# Reading a nanobody interface on a DUF6247 family protein

A tryptophan, the bulkiest of amino acids, sits among acidic residues on a helix of the DUF6247 family protein from Streptomyces phaeochromogenes. It marks one end of the largely helical site at which a nanobody was modelled. Every structure and binding outcome described here was computed, and none was measured.

Target sequence: MVAHAAELDPVVPPMPERTPKALREAIAEHTPKLLPDFDEHWKWAIADTFDLGPVPAFVAFWWGEYAIARDSELDAHVHDLEHRAAESTETAEAKALLEEASKIRYRVRELEPGE

Starting nanobody: QVQLVESGGGLVQPGGSLRLSCAASGSYFRLSTHGWYRQAPGKQRELVAHIFPEGLTIYADSVKGRFTISRDNAKNTVYLQMNSLKPEDTAVYYCNEKPRFSGPYFSLDESDYDSWGQGTQVTVSS

Predicted structure:
């Protein structure tokens, strides 16, 4: 039978603390498809360089990726915009669709822990 | 320091085919967007094709159905297969790269692309 959460409003996991470790744990638990790219990017940008300079940008990027991926309806919407851009017969329409998707991706970076 | 080196250009008759290659180094190739642009004498540089990290591709209307962009992550190389070439395709072809995690997520705006090759000449003439 259908579980309580599946029959009620979709449950979107809250945003974690704004640290690489907490974000990785949330990704591993709720959006595991992101984990290989997250780990490879961390290794390339931070671990192999022994340079912490890229960490704020790294967190900002993966915060946004997680925020979308954890929310299946938002993820489907962004995916739809991007696919419609690829199918467009006009470059101007494709650009507008991609800009709309990009605005969503940048806006979710403003979410706070717990949201 | 990203370096991009194009190759595969040349002289070809109308209706012919060419395959361009763009070898990348010094970048995180797998999570980057790549593209091909071209510039004919006296014209502005224009989009030919983009390939995004997720595999999504976008083409200029003038080349759809004739050109195919692809890449090989193991070789850090982007390709442009050009079929049914026309004199109007004569141009210098440039590849570019933008890391997915740098700037706007998806972009068709050439000013968002910081890394460009030096170009390879394609000439379609009898």
């Amino acid at each position: 039978m259908v579980a309580h959460a599946a029959e009620l409003d979709p449950v979107v996991p809250p945003m974690p603390e704004r640290t690489p470790k907490a974000l990785r744990e949330a990704i591993a638990e709720h959006t595991p498809k992101l984990l290989p790219d997250f780990d490879e990017h961390w290794k390339w940008a931070i671990a192999d360089t022994f340079d912490l300079g890229p960490v704020p940008a790294f967190v900002a990027f993966w915060w946004g990726e997680y925020a979308i991926a954890r929310d299946s309806e938002l993820d489907a919407h962004v995916h739809d915009l991007e696919h419609r851009a690829a199918e467009s017969t006009e470059t101007a329409e494709a650009k507008a669709l991609l800009e709309e998707a990009s605005k969503i991706r940048y806006r979710v970076r403003e979410l706070e822990p717990g949201e | 320091q990203v370096q991009l080196v194009e190759s595969g250009g040349g002289l070809v008759q109308p209706g012919g085919s060419l395959r361009l290659s763009c070898a990348a180094s010094g970048s995180y190739f797998r999570l980057s967007t790549h593209g091909w642009y071209r510039q004919a004498p006296g014209k502005q540089r224009e989009l030919v094709a983009h390939i995004f990290p997720e595999g999504l591709t976008i083409y200029a209307d003038s080349v759809k159905g004739r050109f195919t962009i692809s890449r090989d992550n193991a070789k850090n190389t982007v390709y442009l297969q050009m079929n049914s070439l026309k004199p109007e395709d004569t141009a210098v072809y440039y590849c570019n790269e933008k890391p997915r995690f740098s700037g706007p997520y998806f972009s068709l705006d050439e000013s968002d692309y910081d890394s460009w090759g030096q170009g390879t000449q394609v000439t379609v003439s009898s």

Residues are numbered sequentially along each chain, without an antibody numbering scheme. In the starting model, the binder's CDR1 loop lay against target Glu40, His41 and Trp44, and CDR2 met target Glu82, Ala85 and Ala86. CDR3 stretched from target His41 and Phe61 across to Leu98. Each mutant carried one substitution in the best design so far and was compared with that design.

## 1. S107T

S107T left predicted binding about where it was. Binder Ser107, in CDR3, had no stable contact with the target, and neither did threonine. The extra methyl group apparently had nothing to touch, so the starting design was kept.

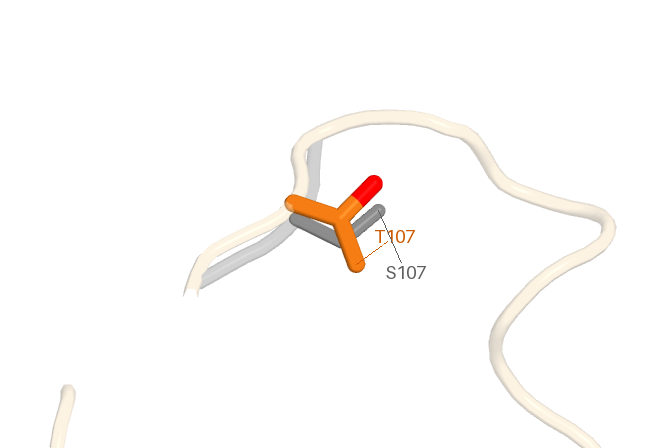
S107T, with no target residue near enough to draw; in the close-ups, the old side chain is gray, the new one orange and target residues blue. Each close-up shows one of several predicted models, with close polar atoms joined by dashes; the discussion ignores those that don't recur across predictions.

## 2. Y105K

Here was the takeaway for Y105K: predicted binding improved. Binder Tyr105, in CDR3, had rested against target Arg105. Lysine kept that contact and also reached target Glu65, forming a salt bridge, an attraction between opposite charges. This probably outweighed the cost of placing a positive charge beside the target's arginine.

Elsewhere, binder Arg100 gained a salt bridge to target Asp37 and no longer sat close to target Arg105. Binder Phe101 met target Trp44, and binder Asp61 hydrogen-bonded to the backbone of target Thr91. Y105K was carried forward.

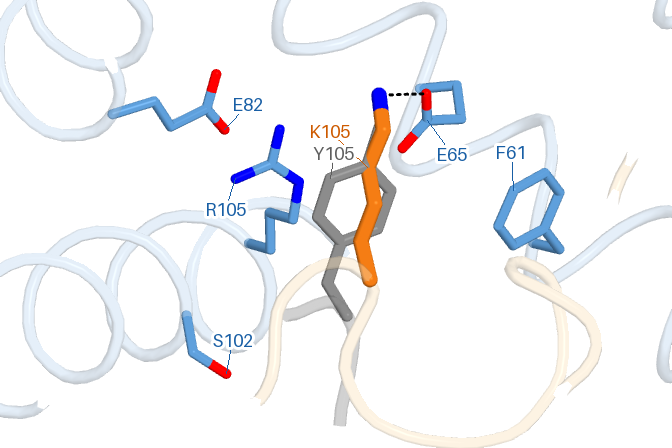
Y105K, with target Phe61, Glu65, Glu82, Ser102 and Arg105.

## 3. L31F

With L31F, the modelled complex seemed more loosely bound. Binder Leu31, in CDR1, now lay against target Asp37, and phenylalanine touched both Asp37 and Glu40. Farther away, however, binder Ile58 lost target Ala86, Phe101 lost target Trp44, and Leu108 lost target Ala94. The larger, rigid ring may have disturbed the seating of the other loops. Leucine stayed.

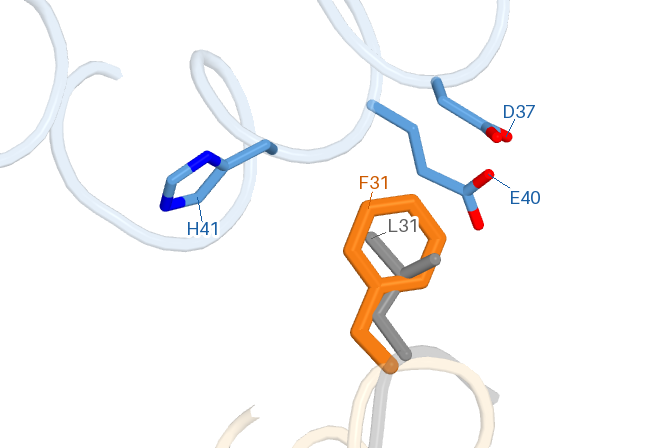
L31F, with target Asp37, Glu40 and His41.

## 4. L56K

The L56K mutant's predicted grip on the target was far looser than before. Binder Leu56, in CDR2, had nestled against target Glu82 and Ala86, whereas the lysine mutant could not be placed reliably. A nearby glutamate might seem to invite a positive charge, but leucine was probably using its carbon stem, together with the alanine, as a nonpolar surface. The substitution was dropped.

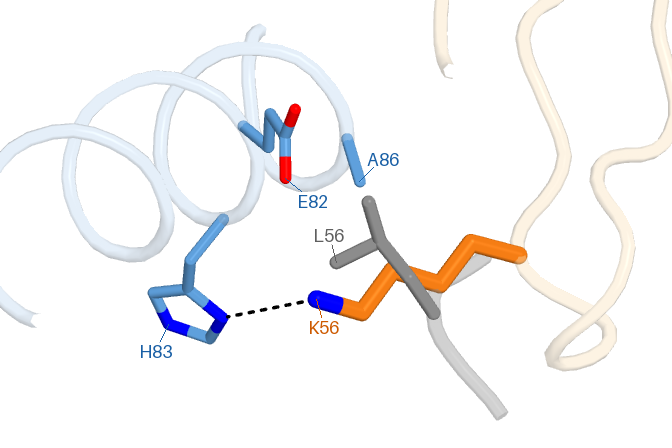
L56K, with target Glu82, His83 and Ala86.

## 5. L108G

In silico, the L108G mutant's affinity fell far below that of the best design so far. Binder Leu108, in CDR3, had covered target Ala94, Lys95 and Leu98. With glycine, no dependable arrangement of the complex emerged. Removing the side chain presumably left this patch uncovered and made the loop more flexible. Leucine was retained.

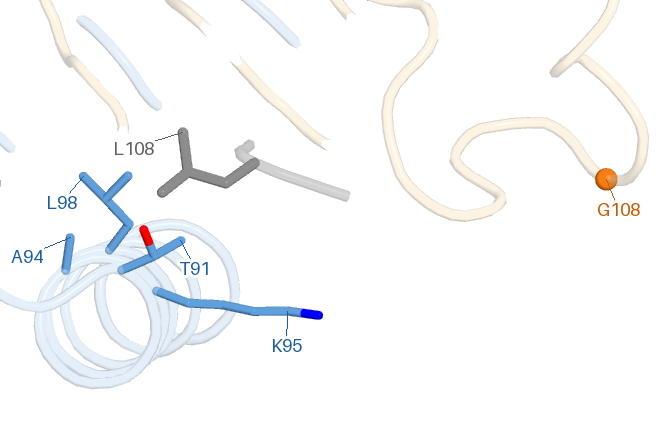
L108G laid onto the earlier design's pose, with target Thr91, Ala94, Lys95 and Leu98.

## 6. R30G

R30G was worth a look, because it severely impaired predicted binding. Binder Arg30, in CDR1, had formed salt bridges with target Asp37 and Glu40, neighbours on one face of a helix. The glycine mutant's position on the target was uncertain. Arginine's broad, positive tip suits such an acidic pair, and losing it likely removed an anchor. Arg30 stayed.

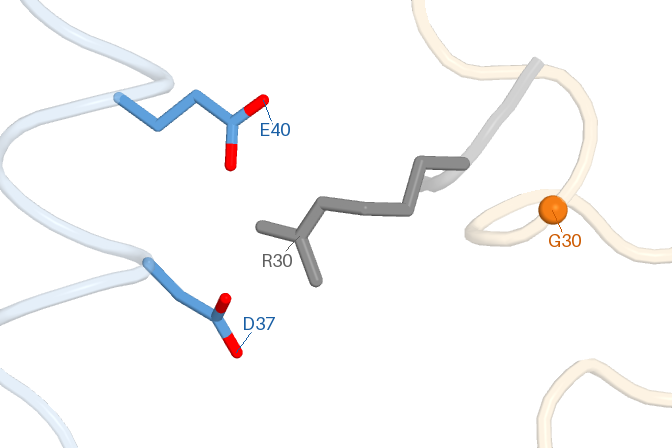
R30G, with target Asp37 and Glu40.

## 7. Y28N

For Y28N, the takeaway was that computed binding improved. Binder Tyr28, in CDR1, had leaned against target Glu40 and Trp44. Asparagine still touched the tryptophan, and its amide added a hydrogen bond to Glu40.

Binder Leu31 also gained contact with target Glu40 and His41, and binder Arg100 fitted against target Asp37. The smaller, polar side chain may have let CDR1 settle more snugly while giving the glutamate a better partner. Y28N joined Y105K in the best design so far.

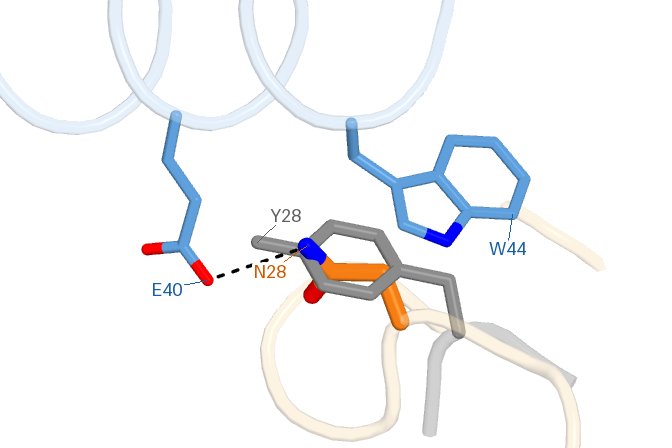
Y28N, with target Glu40 and Trp44.

## 8. L31F with Asn28 present

With L31F on this new background, the modelled complex seemed far more loosely bound. Binder Leu31 had touched target Asp37, Glu40 and His41, but phenylalanine missed the histidine. The hydrogen bond from binder Asn28 to target Glu40 also disappeared, and a new contact between binder Pro104 and target Tyr106 evidently did not compensate. As in mutant 3, the ring seemed to unsettle other contacts, so leucine was kept.

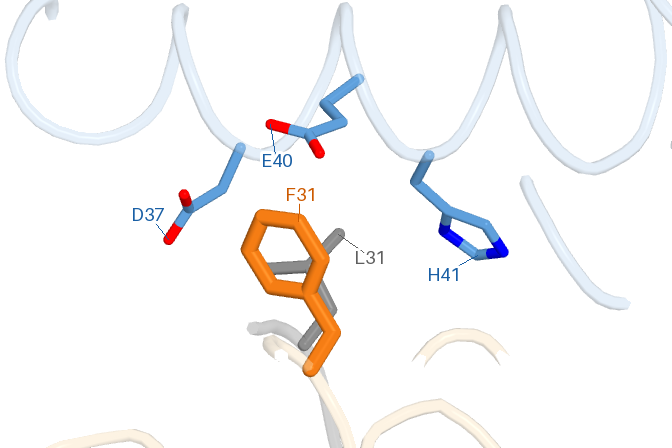
L31F, with target Asp37, Glu40 and His41.

## 9. F101M

The F101M mutant's computed hold on the target was much weaker than before. Binder Phe101, in CDR3, had sat against target His41 and Phe61, both aromatic. Methionine gave no trustworthy model of the complex. Although hydrophobic, it is flexible and lacks the flat face that probably suited those rings. The substitution was discarded.

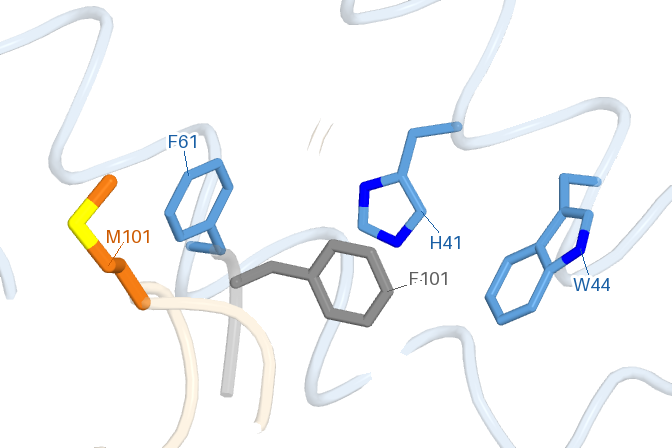
F101M laid onto the earlier design's pose, with target His41, Trp44 and Phe61.

## 10. K105Y

In silico, the K105Y mutant's affinity declined relative to the best design so far. Restoring the binder's original tyrosine gave contacts with target Phe61 and Arg105 but sacrificed the salt bridge to target Glu65. Affinity fell even though the like-charge pairing with Arg105 was gone. Together with mutant 2, this suggested that a polar link to Glu65 mattered more than an aromatic surface. Lysine remained.

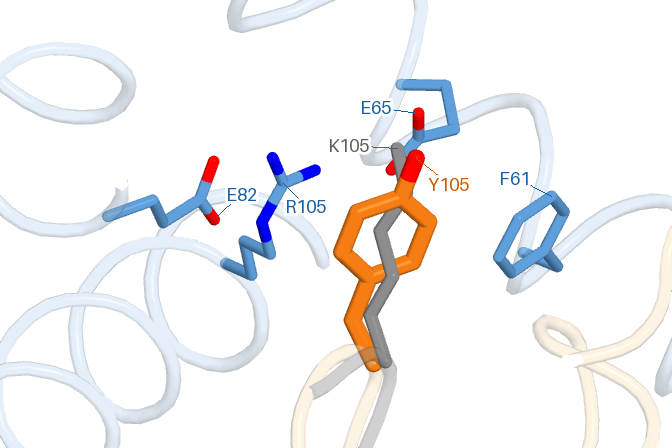
K105Y, with target Phe61, Glu65, Glu82 and Arg105.

## 11. L108K

L108K deserved a look, because it greatly weakened predicted binding. Binder Leu108 had been resting on target Lys95 and Leu98, and the lysine mutant found no convincing placement. Lysine would bring a positive charge to a nonpolar patch beside another lysine. Read alongside L108G, the result suggested that this position needed hydrophobic bulk, and leucine stayed.

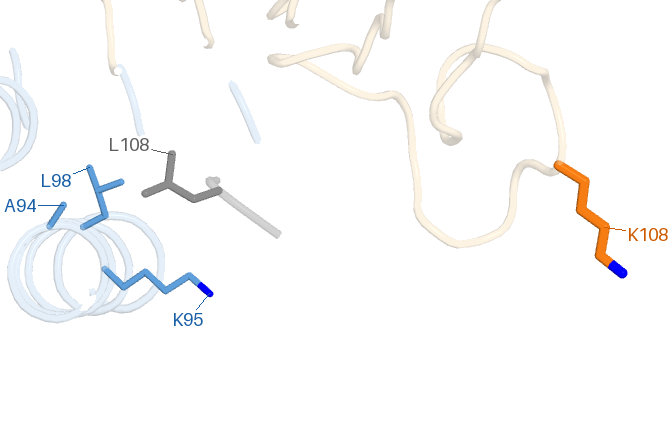
L108K laid onto the earlier design's pose, with target Ala94, Lys95 and Leu98.

## 12. S27R

The takeaway for S27R was that predicted binding deteriorated sharply. Binder Ser27, in CDR1, had only grazed target Trp44. Arginine formed a salt bridge with target Asp48, while binder Arg100 gained one with target Glu65 and binder Phe101 reached target Trp62.

Against those gains, binder Asn28 lost its hydrogen bond to target Glu40, and Arg100 no longer fitted closely against target Asp37. Reaching Asp48 may have tugged CDR1 out of place, but the contacts did not explain so large a decline. Serine was kept.

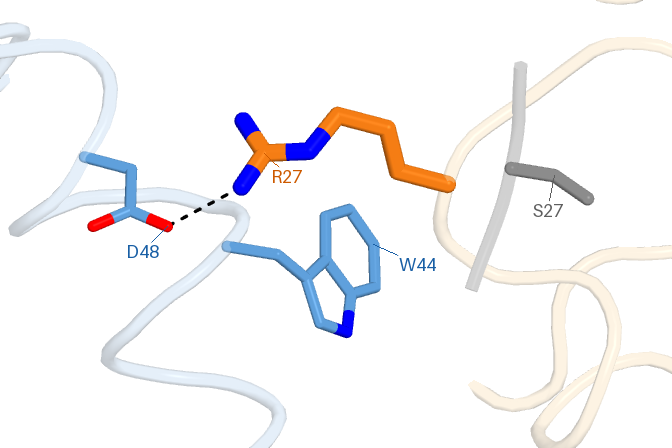
S27R, with target Trp44 and Asp48.

## 13. R30E

With R30E, the complex seemed much less tightly bound in the prediction. Binder Arg30 had bridged to target Asp37 and Glu40, and the glutamate mutant could not be positioned with any certainty. A negative charge would be expected to repel both residues. Since glycine had also fared poorly, the positive side chain itself appeared important, and it was retained.

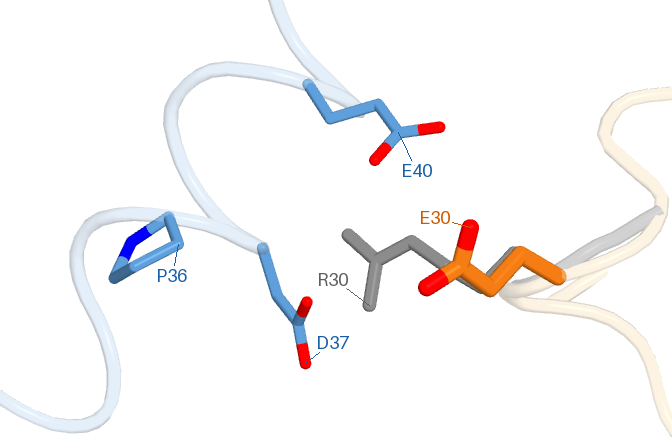
R30E laid onto the earlier design's pose, with target Pro36, Asp37 and Glu40.

## 14. F101Y

The F101Y mutant's predicted grip was far looser than before. Binder Phe101 had contacted target His41 and Phe61, whereas tyrosine met Phe61 and Arg109 as the whole nanobody shifted. Binder Leu31 left target Glu40 and His41 for Phe61 and Trp62, and binder Asn28 lost its hydrogen bond to Glu40.

The added hydroxyl may have been too bulky or polar for the original seat. Considered with F101M, this pointed to a preference for a plain aromatic ring, and phenylalanine stayed.

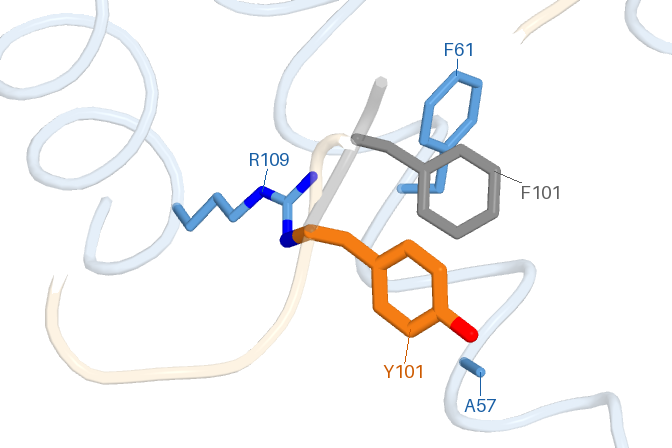
F101Y, with the old binder laid onto the new pose and target Ala57, Phe61 and Arg109 drawn.

## 15. K105Q

In silico, the K105Q mutant's affinity improved over the best design so far. Binder Lys105 had paired with target Glu65 while lying near the positive target Arg105. Neutral glutamine hydrogen-bonded to Glu65 and rested against target Phe61, and binder Arg100 gained a salt bridge to Glu65.

One reading fitted tyrosine, lysine and glutamine alike: reaching Glu65 helped, and doing so without a positive charge helped more. K105Q was carried forward.

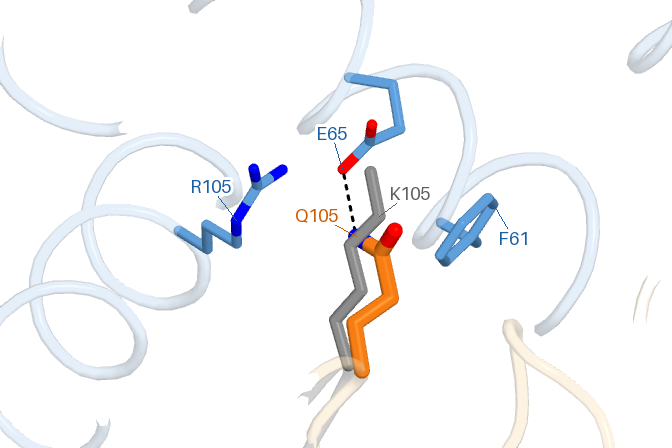
K105Q, with target Phe61, Glu65 and Arg105.

## The resulting design

The best design overall differed from the start by Y28N and Y105Q. Its predicted binding was far better, and its interface was modelled with confidence.

Final nanobody: QVQLVESGGGLVQPGGSLRLSCAASGSNFRLSTHGWYRQAPGKQRELVAHIFPEGLTIYADSVKGRFTISRDNAKNTVYLQMNSLKPEDTAVYYCNEKPRFSGPQFSLDESDYDSWGQGTQVTVSS

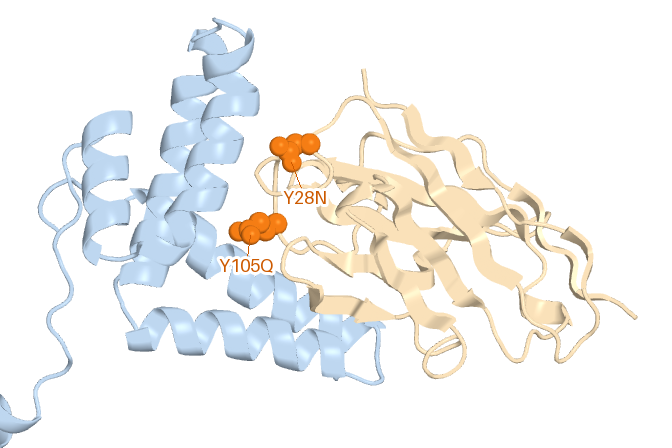
The whole final complex, with the target pale blue, the binder pale orange and side chains that differ from the start as orange spheres.

## What this target wants from a binder

The predictions favored polar partners for the target's acidic residues: binder Arg30 for Asp37 and Glu40, Asn28 for Glu40, and the neutral Gln105 for Glu65. Among the nonpolar positions, they favored binder Phe101 against target His41, Trp44 and Phe61, with Leu31 nearby. They also favored binder Leu56 against target Glu82, His83 and Ala86, and Leu108 against target Ala94, Lys95 and Leu98.

Binder Arg100 bridged target Asp37 and Glu65, while binder Ile58 and Phe106 both touched target Leu98. These positions were never varied, so their preferences remained untested.

The predictions argued against removing or reversing the charge at binder position 30, putting lysine at 56 or 108, or stripping the side chain from 108. They also disfavored phenylalanine at 31, methionine or tyrosine at 101, and arginine at 27, despite its new salt bridge. Overall, they favored keeping the hydrophobic anchors intact and offering the nearby glutamates well-placed amides.